Student: Which part of the target does the binder cover? The target is a DUF3006 domain-containing protein from Bacillota, and the binder is a nanobody. Here are the two starting sequences, each numbered sequentially from its first residue.
Target: MTYIVDRIEGRLAVCEKEDGSFVDIPLDELPFGVKAGDVLSVKDNVINLDKVATKERKEKMNEIMKDMWE
Starting nanobody: QVQLVESGGGLVQAGGSLRLSCAASGSISSALVMGWYRQAPGKERELVAAIALDGIARYADSVKGRFTISRDNAKNTVYLQMNSLKPEDTAVYYCNFILDSNPFYSDEYDNYWGKGTPVTVSS

Here is the predicted structure of the unmutated complex.
């Protein structure tokens, strides 16, 4: 199962699920340093940062920013 | 589906300040990138500032140090604080939101534009 962090509100990460719904996840249940744009994988009730997918989303944002200035 | 609502434009004296706001409706996901463009009469539309979902911002050289872009992801809103305004800042300002079409199943994204808010800086 995959979540995408939409935003941080106080002590909660508001995450989008694959079905388009949102869930609030306490930061205590997440890896340290989780922020908007991060991709999370959920397996056996353990939530981890998906580093490959997170890097891909950051690269997508960087490409968009570059194209805007061209 | 997604509509952008701009506010904050108007007439201001040189040296003054304005704060533009642009909020998205009809979408619950935060935009990947939000931006402000401007277009003066007879000129091409130019990018003024942009800010990514992770908070990284970039500015046109002509506005660095005077303008600040920011975003409120909870409200899906972008702001442009414009200080030390000059007559050459006179333009129609447009907000631009870039959203994932489907962040889980697509590499495509959609551009949305506001209708524009006019800013006039008098000397």

Tutor: It covers two neighboring surfaces. One is a greasy helical face, with M61, I64, M65, M68 and W69 of the target, edged by the positive residues R57, K58 and K60. The other is made of strands and loops, where I4, F22 and G37 sit near the acidic E16 and E18. In the nanobody, L32, V33, A50, A52 and I98 face the helix, while F104 reaches the strands. All of this is computed, not measured: a model predicts each interface and scores how binding changes, so whether any design really binds is unknown. Each design is compared with the template, the best one so far.

Student: Start with L99I in CDR3. What does that replacement do?

Tutor: Predicted binding is unchanged, so the template stays as it is. Neither L99 nor I99 makes a steady contact with the target. The two side chains are equally greasy and differ only in shape, which probably matters little where nothing on the target meets them.

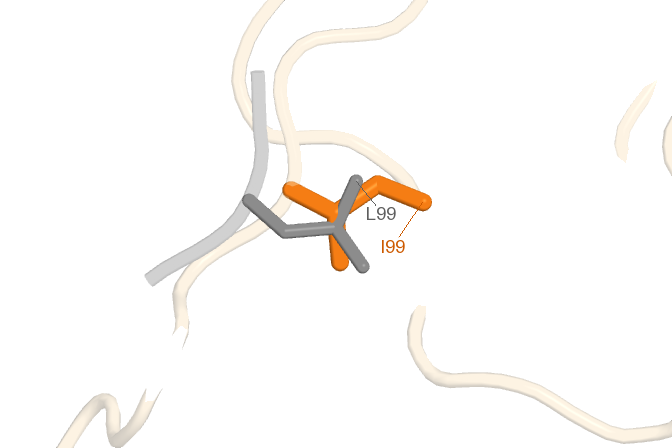
L99I, with the old side chain in gray and the new one in orange; target residues would be blue, but none is close enough to be drawn. Each close-up shows one of several predicted models, with close polar atoms joined by dashes; a bond that most other predictions lack is treated as absent in the text.

Student: Next is L53W in CDR2. L53 lies against A36 and G37 of the target. How does tryptophan fare?

Tutor: It is disfavored by the calculation, and L53 stays. W53 still covers A36 and G37 and also reaches M61, so the loss isn't for want of contact. Around it, though, S30 gives up both its hydrogen bonds to D6, and D100 loses its salt bridge with R57. A likely reason is that so large a side chain crowds its surroundings.

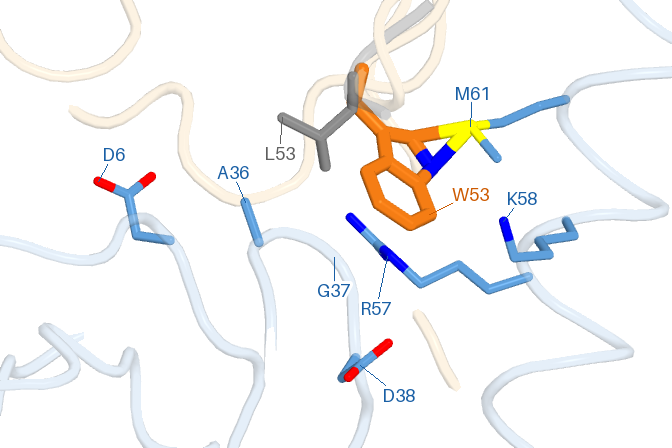
L53W beside target residues D6, A36, G37, D38, R57, K58 and M61.

Student: And L53I, at the same position?

Tutor: Computed binding barely moves, and the template is kept. I53 leaves A36 and G37 and packs on M61 instead, while the backbone of S106 picks up a hydrogen bond to K60. Isoleucine is as greasy as leucine and about the same size, so one modest contact may simply stand in for another.

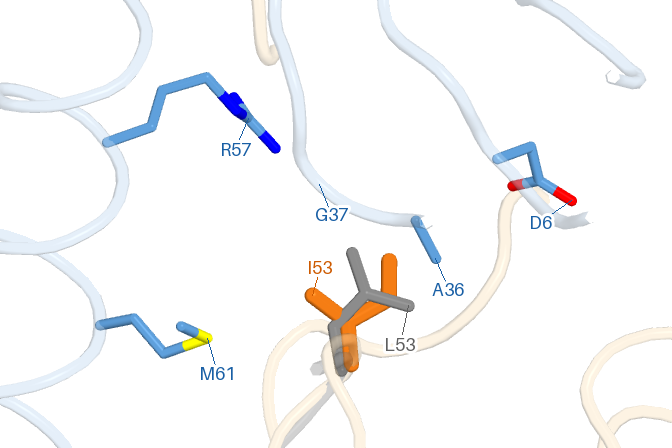
L53I beside target residues D6, A36, G37, R57 and M61.

Student: D54 is next door in CDR2, only grazing A36 and M61. What about D54T?

Tutor: The calculation sees no real difference, so D54 remains. T54 packs on K58 and M61, which is more contact than the aspartate makes. It also removes a negative charge from a neighborhood rich in positive ones, and that may offset the gain.

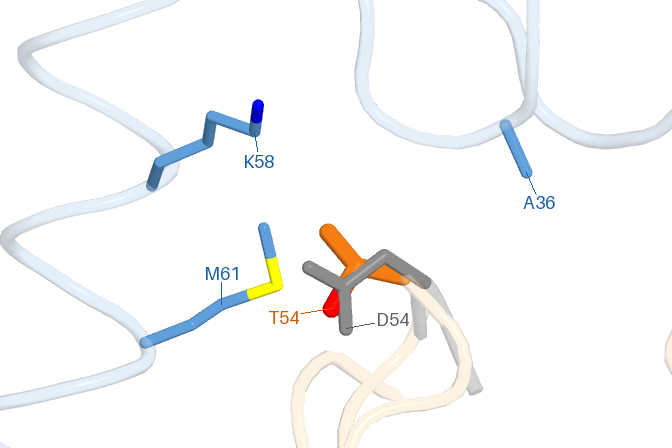
D54T beside target residues A36, K58 and M61.

Student: Then I56Y, also in CDR2. I56 has only a marginal contact with M65.

Tutor: Predicted affinity stays level, and the template doesn't change. Y56 does settle against M65, and the S106 backbone gains a hydrogen bond to K60. Even so, the added contact earns nothing in the prediction, and the contacts don't explain why.

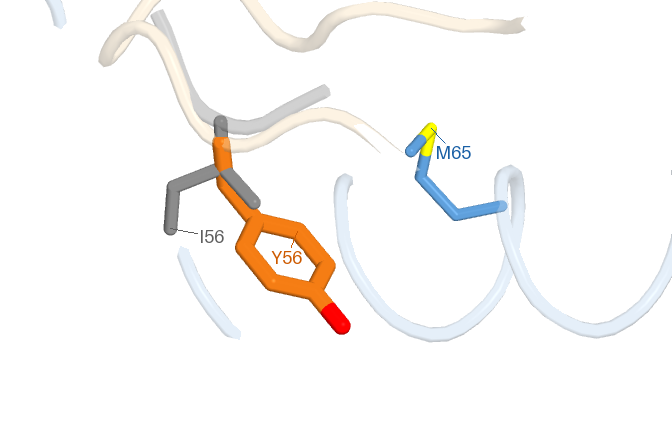
I56Y beside target residue M65.

Student: What happens with Y59K, toward the end of CDR2, near W69 of the target?

Tutor: Again there is no meaningful change in predicted binding, and Y59 is retained. Tyrosine and lysine both touch W69 only lightly. Swapping an aromatic side chain for a charged one probably costs little because this position contributes little to the interface.

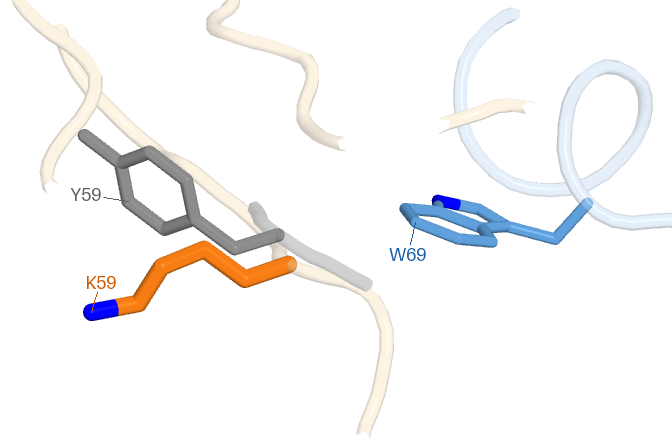
Y59K beside target residue W69.

Student: Back to position 53, with L53E. This one puts a negative charge near R57.

Tutor: Predicted binding is about the same, so L53 stays in the template. E53 keeps G37, loses A36 and forms a salt bridge with R57. Nearby, the S30 backbone trades its hydrogen bond to D6 for one to E16, and the N73 side chain bonds to the backbone of D6. The new charge pair may do no more than pay for the greasy contact given up.

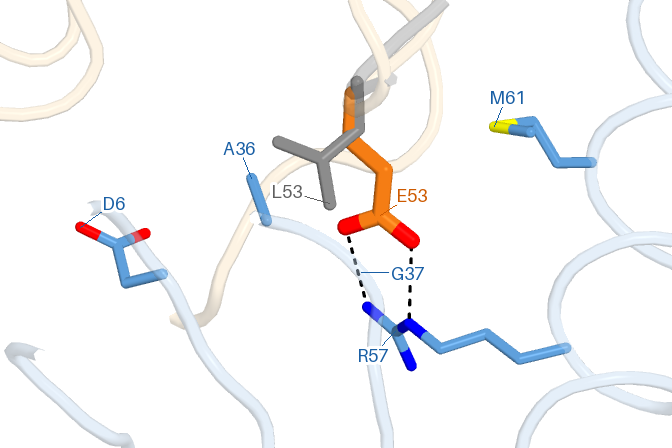
L53E beside target residues D6, A36, G37, R57 and M61.

Student: S29 in CDR1 hydrogen-bonds to E16. What if that bond is removed with S29A?

Tutor: Computed binding holds steady, and S29 is kept. A29 cannot make the bond and only brushes D6, E16 and F22. That suggests the hydrogen bond is worth little here, perhaps because water can satisfy E16 just as well.

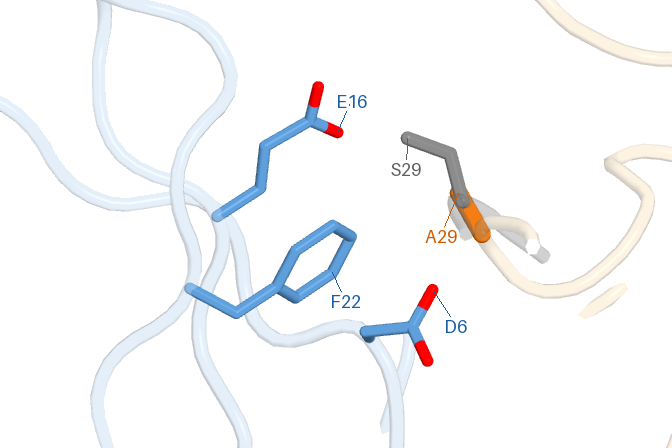
S29A beside target residues D6, E16 and F22.

Student: D100 in CDR3 makes salt bridges with R57 and K60. What does D100P do?

Tutor: It is favored by the calculation, so P100 is carried forward into a new template. That is surprising from the contacts alone: both salt bridges go, and P100 only grazes R57. P103 also leaves I4, and L53 leaves A36. On the other side, N73 gains a hydrogen bond to the backbone of D6, A74 packs on R7, and the S30 backbone bonds to E16 instead of D6. Proline is rigid, so it may hold the loop in a suitable shape, but the contacts don't prove that.

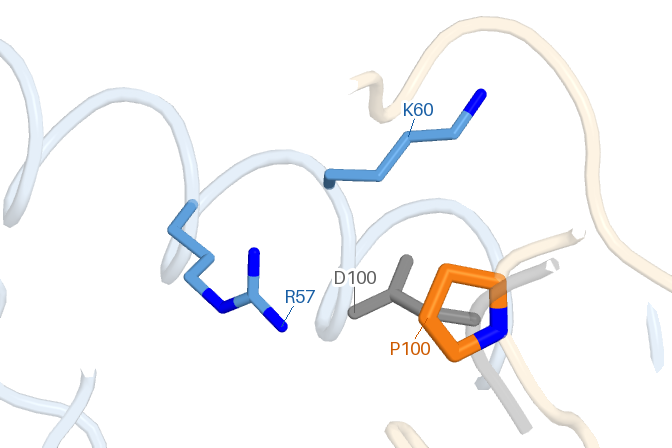
D100P beside target residues R57 and K60.

Student: With P100 in place, consider L32R. L32 sits in CDR1 against M61 and I64.

Tutor: Predicted affinity decreases, and L32 stays. R32 loses both greasy contacts and brings a positive charge close to R57, which is positive too. A52 also comes away from M61. Burying a charge where the target offers grease, next to a like charge, is a reasonable explanation.

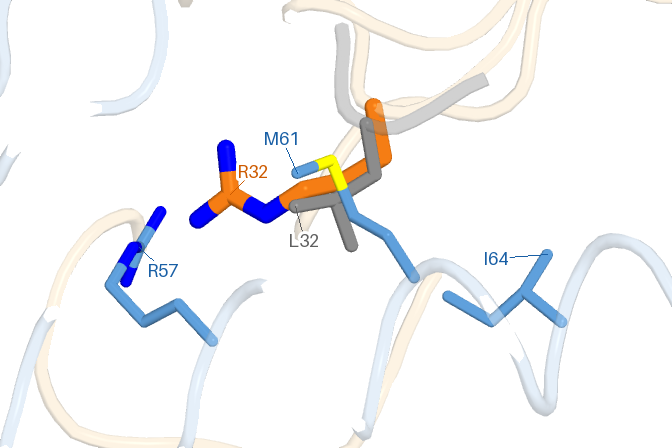
L32R beside target residues R57, M61 and I64.

Student: L99I comes up again, this time with P100 beside it. Does the neighbor matter?

Tutor: Apparently so: predicted binding is improved, and I99 joins P100 in the template. Residue 99 still has no steady contact of its own. The differences lie at P103, which packs on I4 again while its backbone gives up a hydrogen bond to R57. Because the same replacement made no difference beside D100, its value seems to depend on the loop around it. Isoleucine's branched shape may suit the loop that contains P100, though that is only an inference.

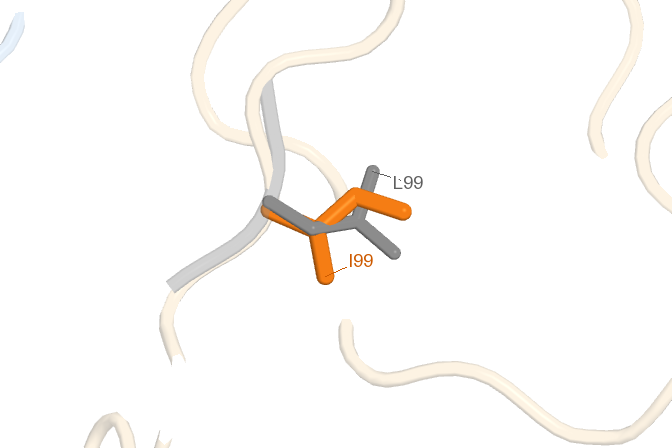
L99I next to P100, with no target residue close enough to be drawn.

Student: Now Y109F, late in CDR3. Y109 packs on K60 and I64, and this replacement removes just its hydroxyl.

Tutor: Computed binding goes down, so Y109 is retained. F109 still packs on both K60 and I64. Elsewhere, P103 swaps its contact with I4 for a backbone hydrogen bond to R57, and F104 loses E16. Since the ring remains, the missing hydroxyl is the natural suspect; it may suit the polar edge near K60, although no hydrogen bond is predicted there.

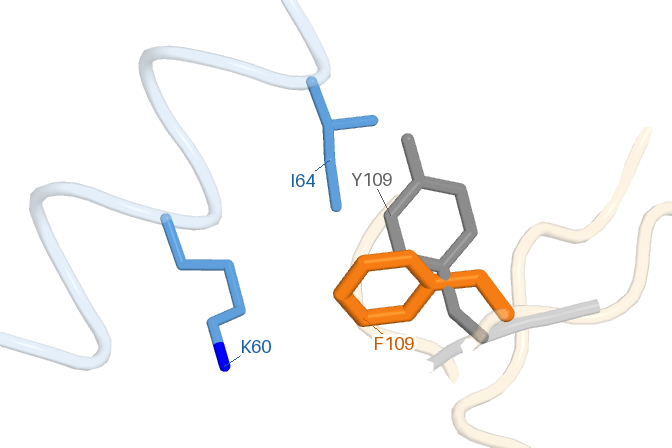
Y109F beside target residues K60 and I64.

Student: What about N96R in CDR3? N96 only skims M68.

Tutor: Predicted binding is essentially unchanged, and N96 stays. R96 lies more fully against M68, but the long side chain also carries a charge to a greasy spot. The two effects may roughly cancel.

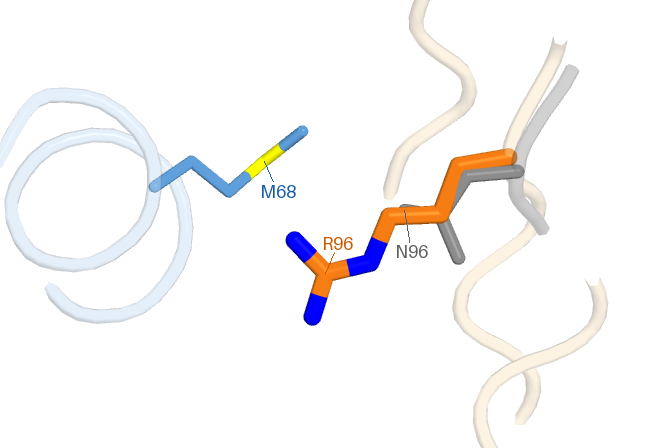
N96R beside target residue M68.

Student: Position 32 again, with L32H. Histidine is smaller than arginine and could bond to R57.

Tutor: The calculation disfavors it strongly, and L32 is kept. H32 does make a hydrogen bond to R57 and holds on to M61, but it loses I64. D54 also leaves M61, and P103 leaves I4. As with arginine, a polar side chain replaces a greasy one against a greasy surface, and one new hydrogen bond doesn't make up for it.

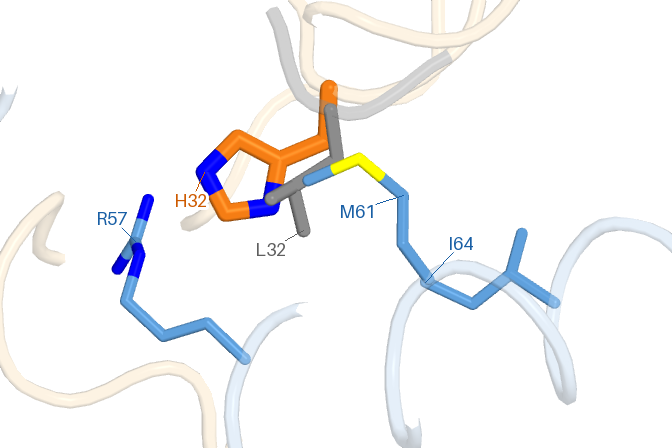
L32H beside target residues R57, M61 and I64.

Student: And Y109L, which takes away the ring as well as the hydroxyl?

Tutor: Predicted binding is reduced, so Y109 remains. L109 keeps its contacts with K60 and I64, while the S30 backbone loses its hydrogen bond to E16. Leucine and phenylalanine both touch the same residues as tyrosine, and both lack its hydroxyl, which fits the idea that grease alone isn't enough here.

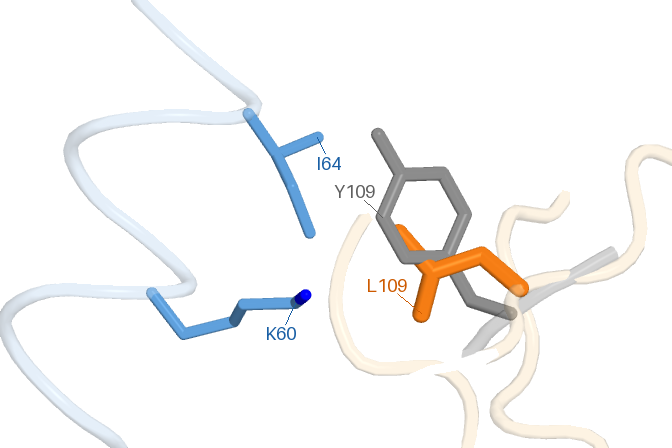
Y109L beside target residues K60 and I64.

Student: One more, A52S in CDR2. A52 packs on M61, and serine adds only a hydroxyl.

Tutor: Predicted affinity drops sharply, and A52 stays. S52 shifts from M61 to M65. N73 loses its bond to the D6 backbone, A74 loses R7, and the S30 backbone moves from E16 back to D6. A polar group placed among methionines is a likely cause, though the size of the drop is more than the contacts explain.

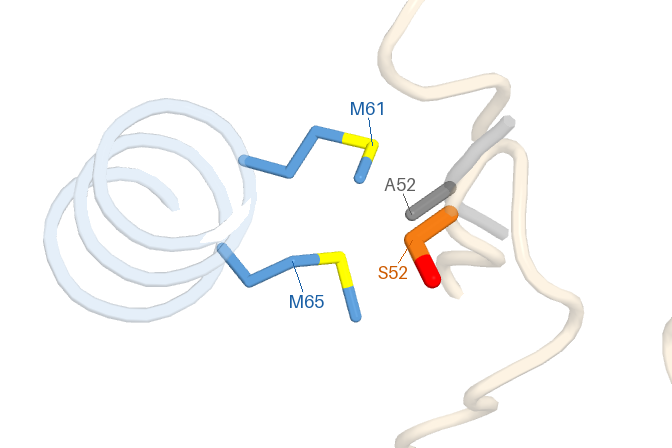
A52S beside target residues M61 and M65.

Student: Where does that leave the template?

Tutor: The best design carries D100P/L99I, and its predicted binding is far better than the starting nanobody's. The model is only moderately confident in the interface.
Final nanobody: QVQLVESGGGLVQAGGSLRLSCAASGSISSALVMGWYRQAPGKERELVAAIALDGIARYADSVKGRFTISRDNAKNTVYLQMNSLKPEDTAVYYCNFIIPSNPFYSDEYDNYWGKGTPVTVSS

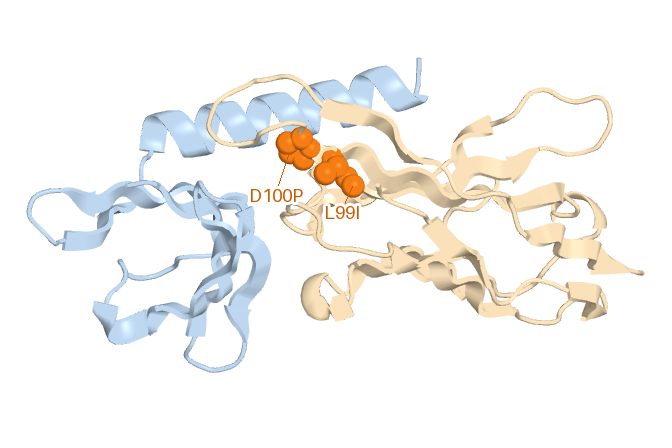
The whole final complex, with the target in pale blue, the nanobody in pale orange and the side chains that differ from the start as orange spheres.

Student: So what does this target want from a binder?

Tutor: The predictions favor a greasy, close-fitting surface against the helix. Position 32 should stay greasy, since both arginine and histidine lose there, and position 52 seems to need something small and nonpolar. V33, A50 and I98 line the same face, and F104 spans the strands, but none of them was varied. At 109, keep tyrosine: neither a bare ring nor leucine replaces it.

Position 53 is tolerant, accepting leucine, isoleucine or glutamate, but tryptophan is best avoided. Positions 29, 54, 56, 59 and 96 gave no predicted gain from the replacements tried. Nor should every charge pair be chased: a new one to R57 at position 53 brought no gain, and losing those at position 100 came with an improvement. There, proline is favored, and isoleucine at 99 helps once proline is present. Both probably act through the loop's shape, so a residue that barely touches the target can still be worth testing, and worth testing again when its neighbors change.